Mutational analysis of a nanobody designed against a bacterial MIT domain-containing protein

A mostly helical surface that mixes lysines and acidic residues with exposed hydrophobic side chains poses a double problem: a binder has to match charges of both signs while covering the nonpolar patches beside them. The site examined here was such a surface, on an MIT domain-containing protein from a Patescibacteria bacterium, and the binder was a nanobody (VHH).

Target sequence: MEIETGKFKKARQLDTILEKADQEKDPKRAIDYYLEAFSFITRNNFELERKDEIKNKIKALQARIELGIPSDKS

Starting nanobody sequence: DVQLQESGGGSVQAGGSLTLSCTASGLTSPDIRMGWYRQAPGKERELIATIFDDGSPKYKDSVQGRFIITRDNTGDNTKSTVTLQMNRLKPEDTAVYYCNTRDYLTRENTWGQGTRVTVSS

Predicted starting complex, target first:
């Protein structure tokens, strides 16, 4: 019970961070949230398979910021 | 520490081509975006081409279709070489060109010393 409750709480925390990242319209702030999620996954050794997805989000946003390219071009 | 060695550059007539090269050594992370910036006299430094660790290139509109960035991560994974093939050069391309590495997770940057490109009309 407590082990499952702790895992459920970690899953909720990660989902909250990712929801903020996904909904953020400012690409610089979106990257900040995705980096927070990446750090959370690393620190907690939890849902490691999502790291590549998050990296891809960060790379797309970084290119958008640096080159002024709309997100659909990244 | 990451070290950058730039080569290439020089003078060319409008319509000509040049190839710039940059080798980054001392890399400790696989999460490296490499890019080329340029700075013309009296202008701000601008990013013109970028390439991520997966080989995915992106370009500023002003060079799209004329410049080709490529990347080779050979050796022991502590080195990466990026090249910028510059075709159909215009006088407006005259600038100092800087190689840059950026760890896109930590946001740390390393800059090259710059190489001059002059395009004569």
């Amino acid at each position: 019970m407590e082990i499952e409750t702790g895992k459920f709480k970690k899953a909720r925390q990660l989902d909250t961070i990712l929801e903020k990242a996904d909904q953020e319209k400012d690409p610089k702030r979106a990257i900040d949230y995705y980096l927070e999620a990446f750090s959370f996954i690393t620190r907690n050794n939890f849902e490691l398979e999502r790291k590549d997805e998050i990296k891809n989000k960060i790379k797309a946003l970084q290119a958008r910021i640096e080159l002024g390219i709309p997100s659909d071009k990244s | 520490d990451v070290q950058l060695q730039e080569s290439g550059g020089g003078s060319v007539q409008a319509g000509g081509s040049l190839t710039l090269s940059c080798t980054a050594s001392g890399l400790t992370s696989p999460d490296i975006r490499m890019g080329w910036y340029r700075q013309a006299p009296g202008k701000e430094r601008e990013l013109i081409a970028t390439i991520f660790d997966d080989g995915s290139p992106k370009y500023k509109d002003s060079v799209q279709g004329r410049f080709i960035i490529t990347r080779d991560n050979t050796g022991d994974n502590t080195k990466s070489t990026v090249t910028l093939q510059m075709n159909r050069l215009k006088p407006e391309d005259t600038a100092v060109y800087y190689c840059n590495t950026r760890d896109y997770l930590t946001r740390e940057n390393t800059w090259g010393q710059g190489t001059r490109v002059t395009v004569s009309s």

Nothing was measured: all structures were computed, and each effect came from comparing predicted interfaces. Residues are numbered sequentially along each chain, not by an antibody scheme. Every mutation was in the nanobody, and each mutant was built on the running best and compared with it.

Mutant 1. D31->N + Y59->I + R107->K altered all three CDRs. D31 in CDR1 had formed a salt bridge with target K55, Y59 in CDR2 had grazed target L67, and R107 in CDR3 had paired with target D32. Predicted affinity decreased sharply, and the starting design was kept. The mutant could not be placed reliably on the target. Neutralizing the partner of target K55 was a plausible cause, although the three effects could not be separated.

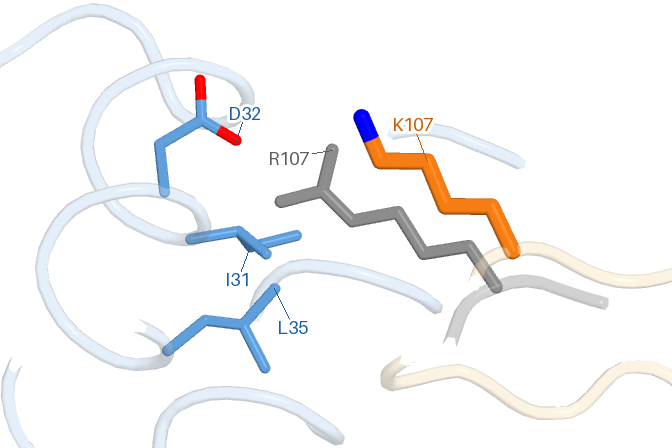
R107->K overlaid on the earlier design's pose, with the old side chain in gray, the new one in orange, and target I31, D32 and L35 in blue. The close-ups each come from a single predicted structure, whose polar contacts are dashed; only those that persist from model to model count as bonds in the text.

Mutant 2. R33->N replaced a CDR1 arginine that had formed a salt bridge with target E66. This mutant was predicted to bind far more weakly, and no dependable pose emerged. Asparagine is short and neutral, so it probably lacked both the reach and the charge to engage the glutamate.

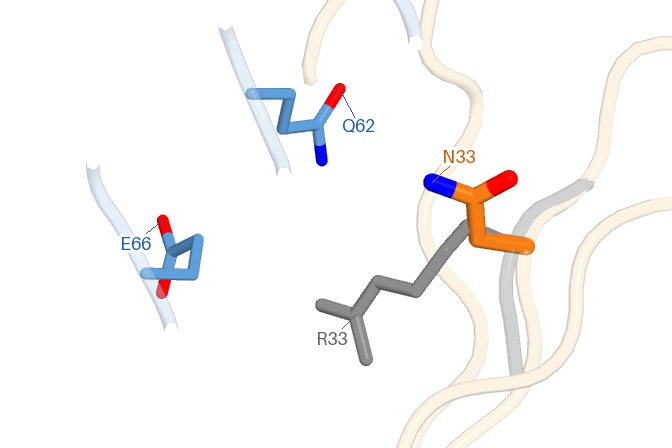
R33->N beside target Q62 and E66.

Mutant 3. R33->S + Y104->R + L105->I changed the same partner of target E66 along with two CDR3 residues. Y104 had rested against target K55 and K59, and L105 against target L35 and F38. The result was a much poorer predicted binder, with no trustworthy placement. Losing R33 may have been enough, given mutant 2, and an arginine beside two target lysines may have added repulsion.

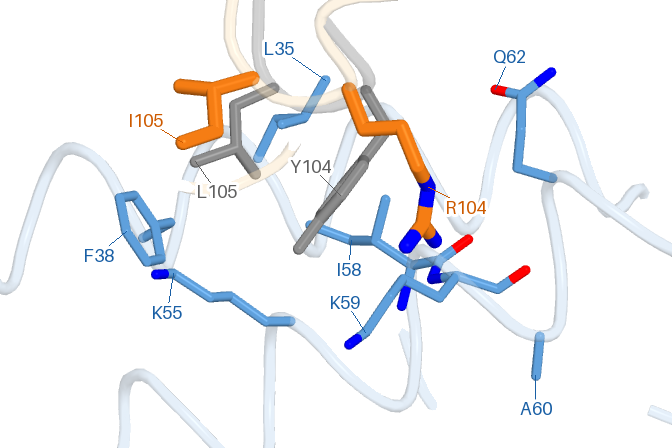
Y104->R and L105->I overlaid on the earlier design's pose, near target L35, F38, K55 and K59.

Mutant 4. Y104->F + L105->A + R107->K was confined to CDR3, where the original residues had met the target's K55 and K59, its L35 and F38, and its D32, respectively. The combination was predicted to diminish binding greatly, and the binding geometry became uncertain. Alanine would cover little of the target's hydrophobic patch, making it a reasonable suspect, but the two more conservative mutations could also have contributed.

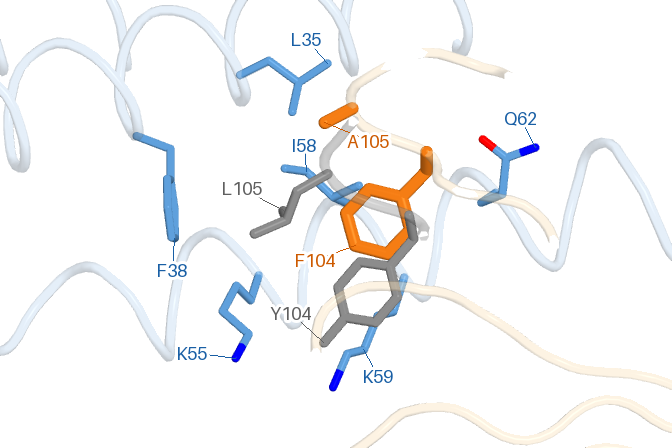
Y104->F and L105->A with target L35, F38, K55 and K59.

Mutant 5. K58->R + Y59->F + L105->I made three conservative exchanges. In CDR2, K58 had lain against target L67 and Y59 had only brushed it, while L105 in CDR3 had covered target L35 and F38. Predicted affinity increased, and this mutant became the running best. R58 reached target A63 as well as L67, F59 remained peripheral, and I105 kept the hydrophobic contacts. Nanobody R102 also gained a hydrogen bond to target Q62. The set may have refined the fit while preserving charge and hydrophobic cover, but no single mutation could be credited.

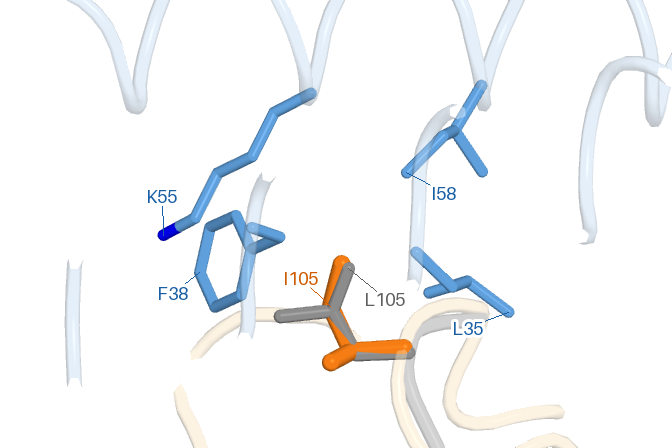
L105->I among target L35, F38, K55 and I58.

Mutant 6. Y104->V + N109->E changed two CDR3 positions. In the running best, Y104 had contacted target K55, I58 and K59, whereas N109 had no persistent partner. The mutant was predicted to bind more tightly, and both mutations were carried forward. V104 sat against target I58 and K59 and formed a backbone hydrogen bond to target Q62, while E109 made no lasting contact. Elsewhere, nanobody D31 and R102 gained salt bridges to target K59 and E66, respectively, and nanobody F52 reached target A63. Nanobody D54 lost its bridge to target K59, and packing was lost between R102 and target Q62 and between R107 and target L35. The smaller valine may have let the loop backbone approach the helix, although a contribution from E109 was not excluded.

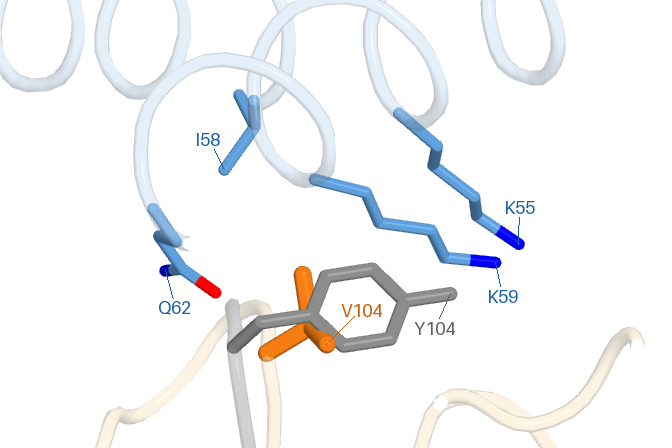
Y104->V with target K55, I58, K59 and Q62.

Mutant 7. D31->S + F52->L + V104->F altered three residues around target K59. D31 had paired with that lysine and target K55, F52 in CDR2 had spanned target K59 and A63, and V104 had contacted target I58, K59 and Q62. A large decrease in predicted affinity followed, leaving mutant 6 as the running best. No reliable complex was obtained, possibly because the charge pairing and the packing around one lysine were disturbed together.

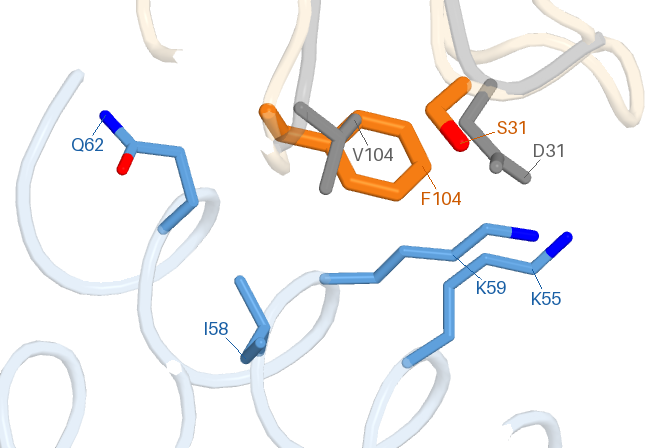
D31->S and V104->F near target K55, I58, K59 and Q62.

Mutant 8. D31->Y + R33->N + R107->S put neutral side chains at three charged positions. D31 had formed salt bridges with target K55 and K59, R33 with target E66, and R107 with target D32. Binding was predicted to be much weaker, and the pose was unresolved. Because R33->N had been damaging by itself, the result said little about the other two mutations.

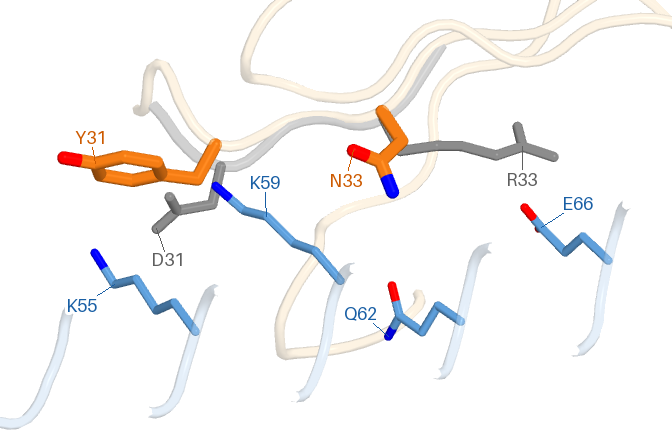
D31->Y and R33->N overlaid on the earlier design's pose, with target K55, K59, Q62 and E66.

Mutant 9. F52->K exchanged the ring lying on target K59 and A63 for a flexible, positively charged chain. Predicted affinity fell steeply. The new contacts could not be assigned with confidence, but the mutation probably removed a broad nonpolar surface while placing a like charge near target K59.

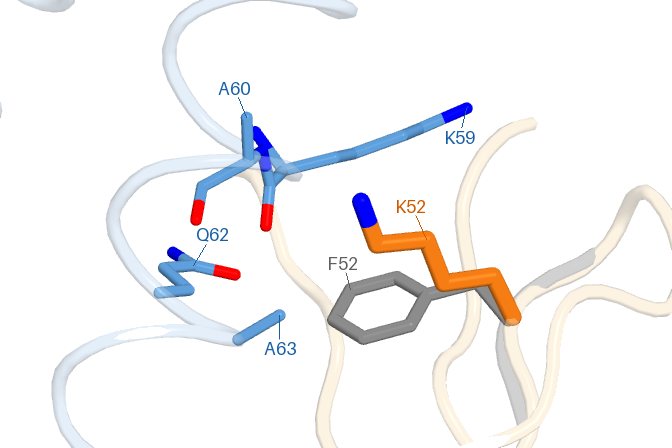
F52->K overlaid on the earlier design's pose, beside target K59, A60, Q62 and A63.

Mutant 10. F52->V + R58->Y changed two CDR2 residues that had shared target A63, with F52 also touching target K59 and R58 also touching target L67. The pair made a far poorer predicted binder, for which no credible pose was found. Valine may have been too small to fill the space left by the ring, though its effect was confounded with that of the tyrosine.

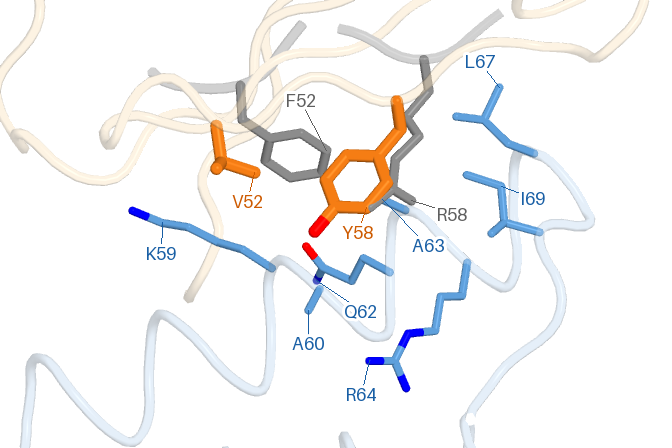
F52->V and R58->Y with target K59, Q62, A63 and L67.

Mutant 11. R33->K substituted one positive side chain for another at the salt bridge with target E66. The mutation was predicted to diminish binding severely. K33 still formed the bridge, but nanobody D31 lost its pairing with target K59, and R102 lost its hydrogen bond to target Q62. Charge alone therefore seemed insufficient. The longer reach and flat guanidinium group of arginine may have held the nanobody in a position that suited the neighboring contacts.

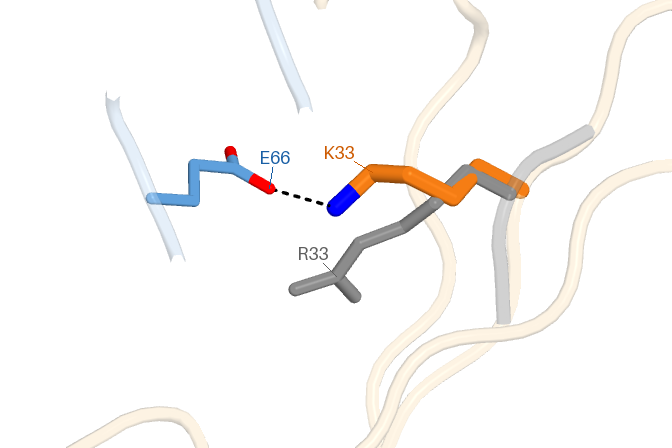
R33->K opposite target E66.

Mutant 12. F52->L placed an aliphatic side chain where the ring had contacted target K59 and A63. This mutant was predicted to bind much more weakly. L52 retained target K59 but not A63. Nanobody R58 also lost target A63, and R102 and V104 lost their hydrogen bonds to target Q62, although R107 gained contact with target L35. These shifts suggested that the size and flat shape of phenylalanine mattered beyond its hydrophobicity.

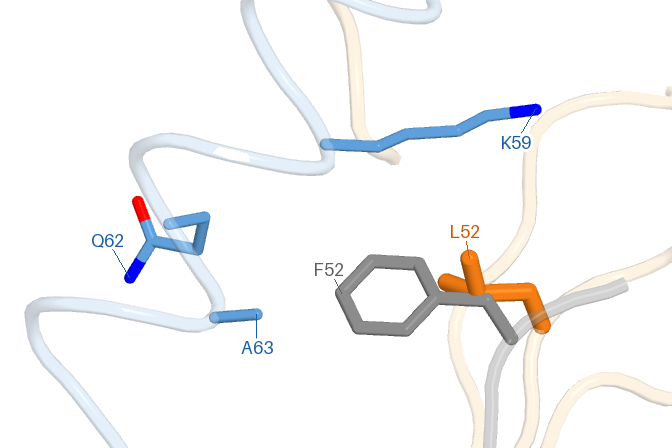
F52->L with target K59, Q62 and A63.

Mutant 13. D31->N + F52->R + F59->Y replaced the acidic partner of target K55 and K59, exchanged the ring on target K59 and A63, and restored the original tyrosine at the fringe of target L67. Predicted affinity dropped markedly, and the mutant had no well-defined placement. Removing a negative charge and adding a positive one near the target lysines was probably unfavorable, as was the loss of the ring.

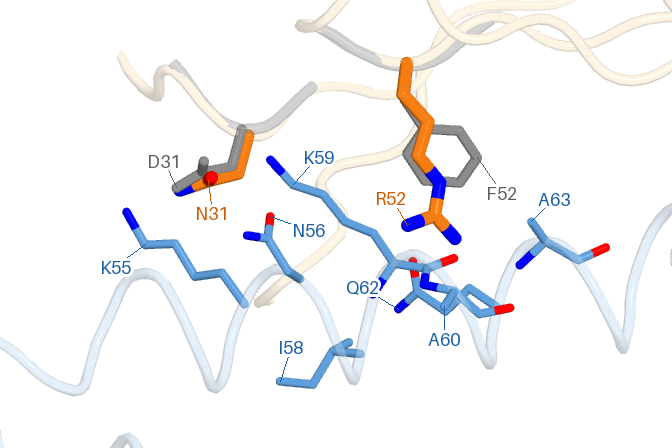
D31->N and F52->R overlaid on the earlier design's pose, near target K55, K59, Q62 and A63.

Mutant 14. R102->L put a nonpolar residue in place of a CDR3 arginine that had formed a hydrogen bond to target Q62 and a salt bridge with target E66. The mutation was predicted to boost binding, and the mutant became the running best. L102 and nanobody F52 now both lay against target Q62. Nanobody R107 gave up its bridge to target D32, instead touching target L35 and hydrogen bonding to Q62, while the V104 backbone bond to that glutamine was lost. With R33 already paired to target E66, a second arginine there may have been redundant, and leucine may have fitted the glutamine with less crowding of positive charge.

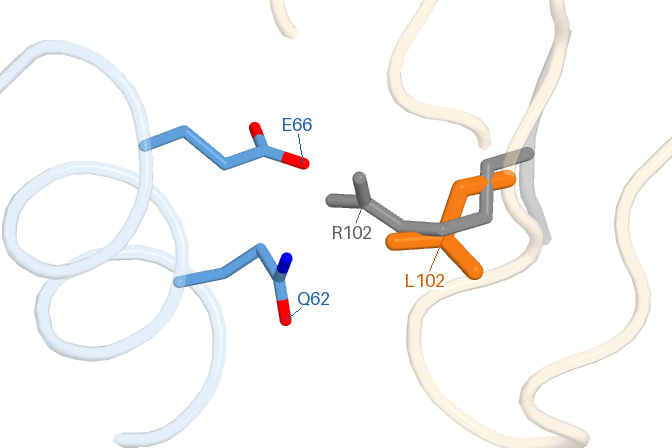
R102->L beside target Q62 and E66.

Mutant 15. R33->S + F52->L + F59->W changed the partner of target E66, the ring covering target K59, Q62 and A63, and a residue skimming target L67. The mutant was a far poorer predicted binder than mutant 14. S33 had no stable contact, L52 touched only target K59, and W59 stayed marginal. Nanobody D31 lost target K59, and R58 lost target L67. Target E66 gained a hydrogen bond from nanobody Y37 but also lay near the like-charged nanobody E109. The losses at positions 33 and 52 probably accounted for the result, in line with the single mutants.

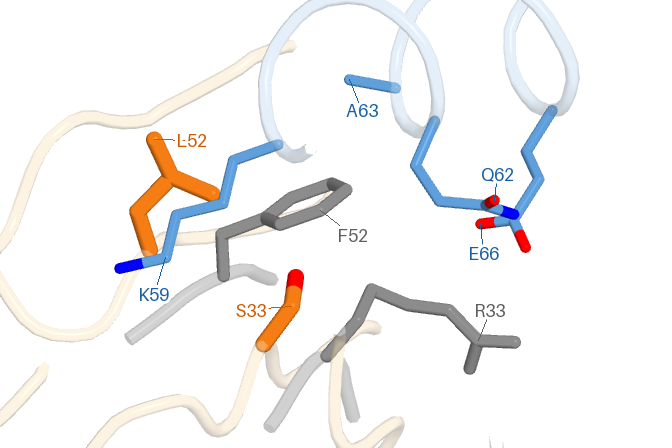
R33->S and F52->L with target K59, Q62, A63 and E66.

Mutant 16. R58->Y replaced the CDR2 arginine that had leaned on target L67. Predicted affinity decreased greatly. Y58 touched both target A63 and L67, and the only contact lost was the packing of nanobody D31 against target K59. These changes did not explain so large an effect. A flexible, positive side chain may have been preferred on this stretch near target E66.

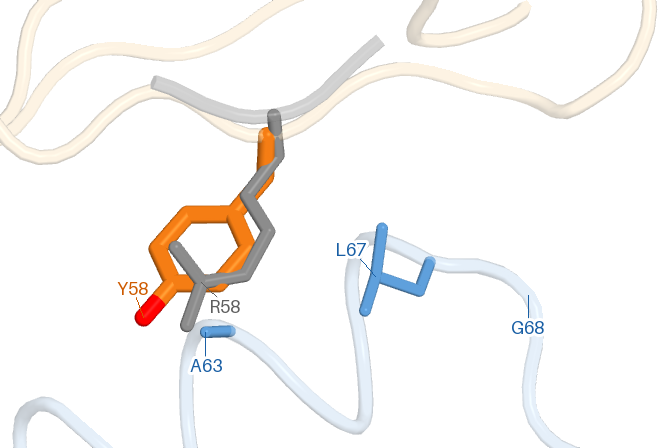
R58->Y near target A63, L67 and G68.

Mutant 17. D31->Q + T50->N + F59->W altered the aspartate paired with target K55 and K59 and two lightly engaged CDR2 residues. T50 had grazed target E66 and L67, and F59 had grazed target L67. Much weaker binding was predicted, without a reliable pose. Glutamine cannot form the salt bridges of aspartate, which offered a likely explanation, but the mutation was not isolated.

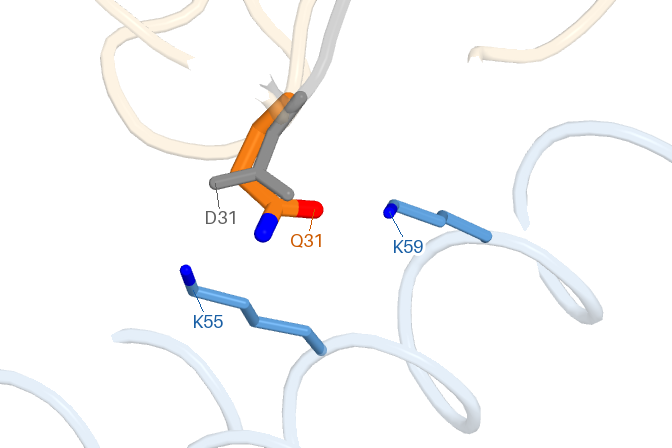
D31->Q overlaid on the earlier design's pose, with target K55 and K59.

Mutant 18. D31->K + R33->Y + L102->Y reversed the charge facing target K55 and K59 and put tyrosines at the positions that had contacted target E66 and Q62. The set was predicted to diminish binding heavily, and its contacts could not be established. Repulsion among lysines and the loss of R33 were both plausible causes, so the effect of Y102 remained unknown.

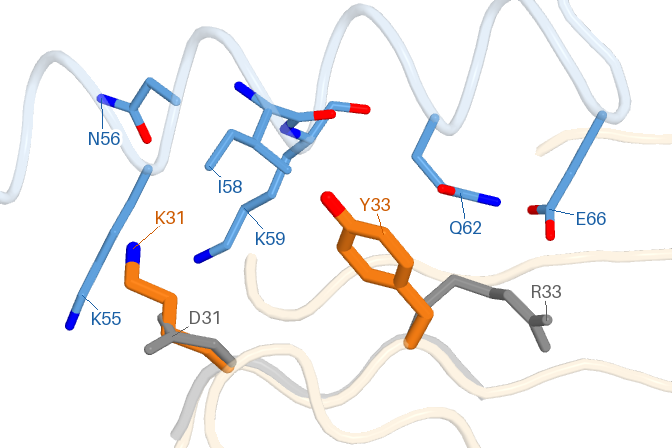
D31->K and R33->Y overlaid on the earlier design's pose, near target K55, K59, Q62 and E66.

The best design overall was mutant 14, which carried K58->R + Y59->F + R102->L + Y104->V + L105->I + N109->E. It was predicted to bind far more tightly than the starting nanobody, and its interface was modelled with confidence.

Final nanobody sequence: DVQLQESGGGSVQAGGSLTLSCTASGLTSPDIRMGWYRQAPGKERELIATIFDDGSPRFKDSVQGRFIITRDNTGDNTKSTVTLQMNRLKPEDTAVYYCNTLDVITREETWGQGTRVTVSS

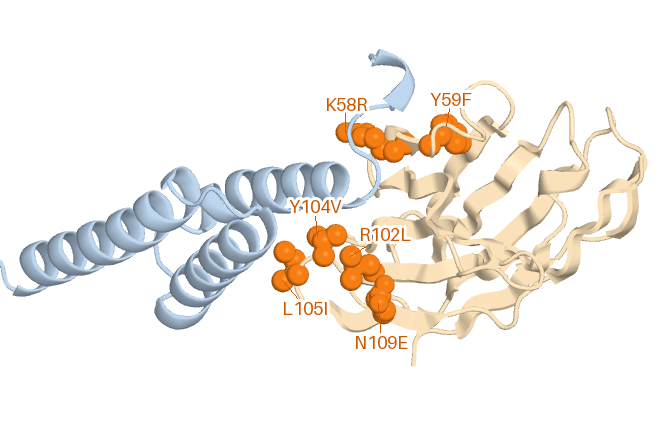
The final complex, with the target in pale blue, the nanobody in pale orange, and the side chains that differ from the start as orange spheres.

The predictions favored a binder that paired with the charges on the target helix and packed closely between them. Single mutations gave the clearest support to arginine at nanobody position 33 against target E66, phenylalanine at 52 across target K59, Q62 and A63, arginine over tyrosine at 58 beside target L67, and leucine over arginine at 102 against target Q62. Aspartate at 31, facing target K55 and K59, also appeared important, although it was only changed in combination. Combined mutations likewise supported branched hydrophobic residues in CDR3, with valine at 104 on target I58 and K59 and isoleucine at 105 on target L35 and F38. Nanobody R107 contacted target L35 and Q62, while framework L47 on target E66 and L67, and D53 paired with target K59, completed the interface but were never varied.

The predictions disfavored every tested replacement of nanobody R33 or F52, even by the similar lysine and leucine, and every combination that removed the negative charge at position 31. They did not reward salt bridges for their own sake: the best design had given up those of nanobody D54, R102 and R107, and it met target Q62 largely with nonpolar side chains.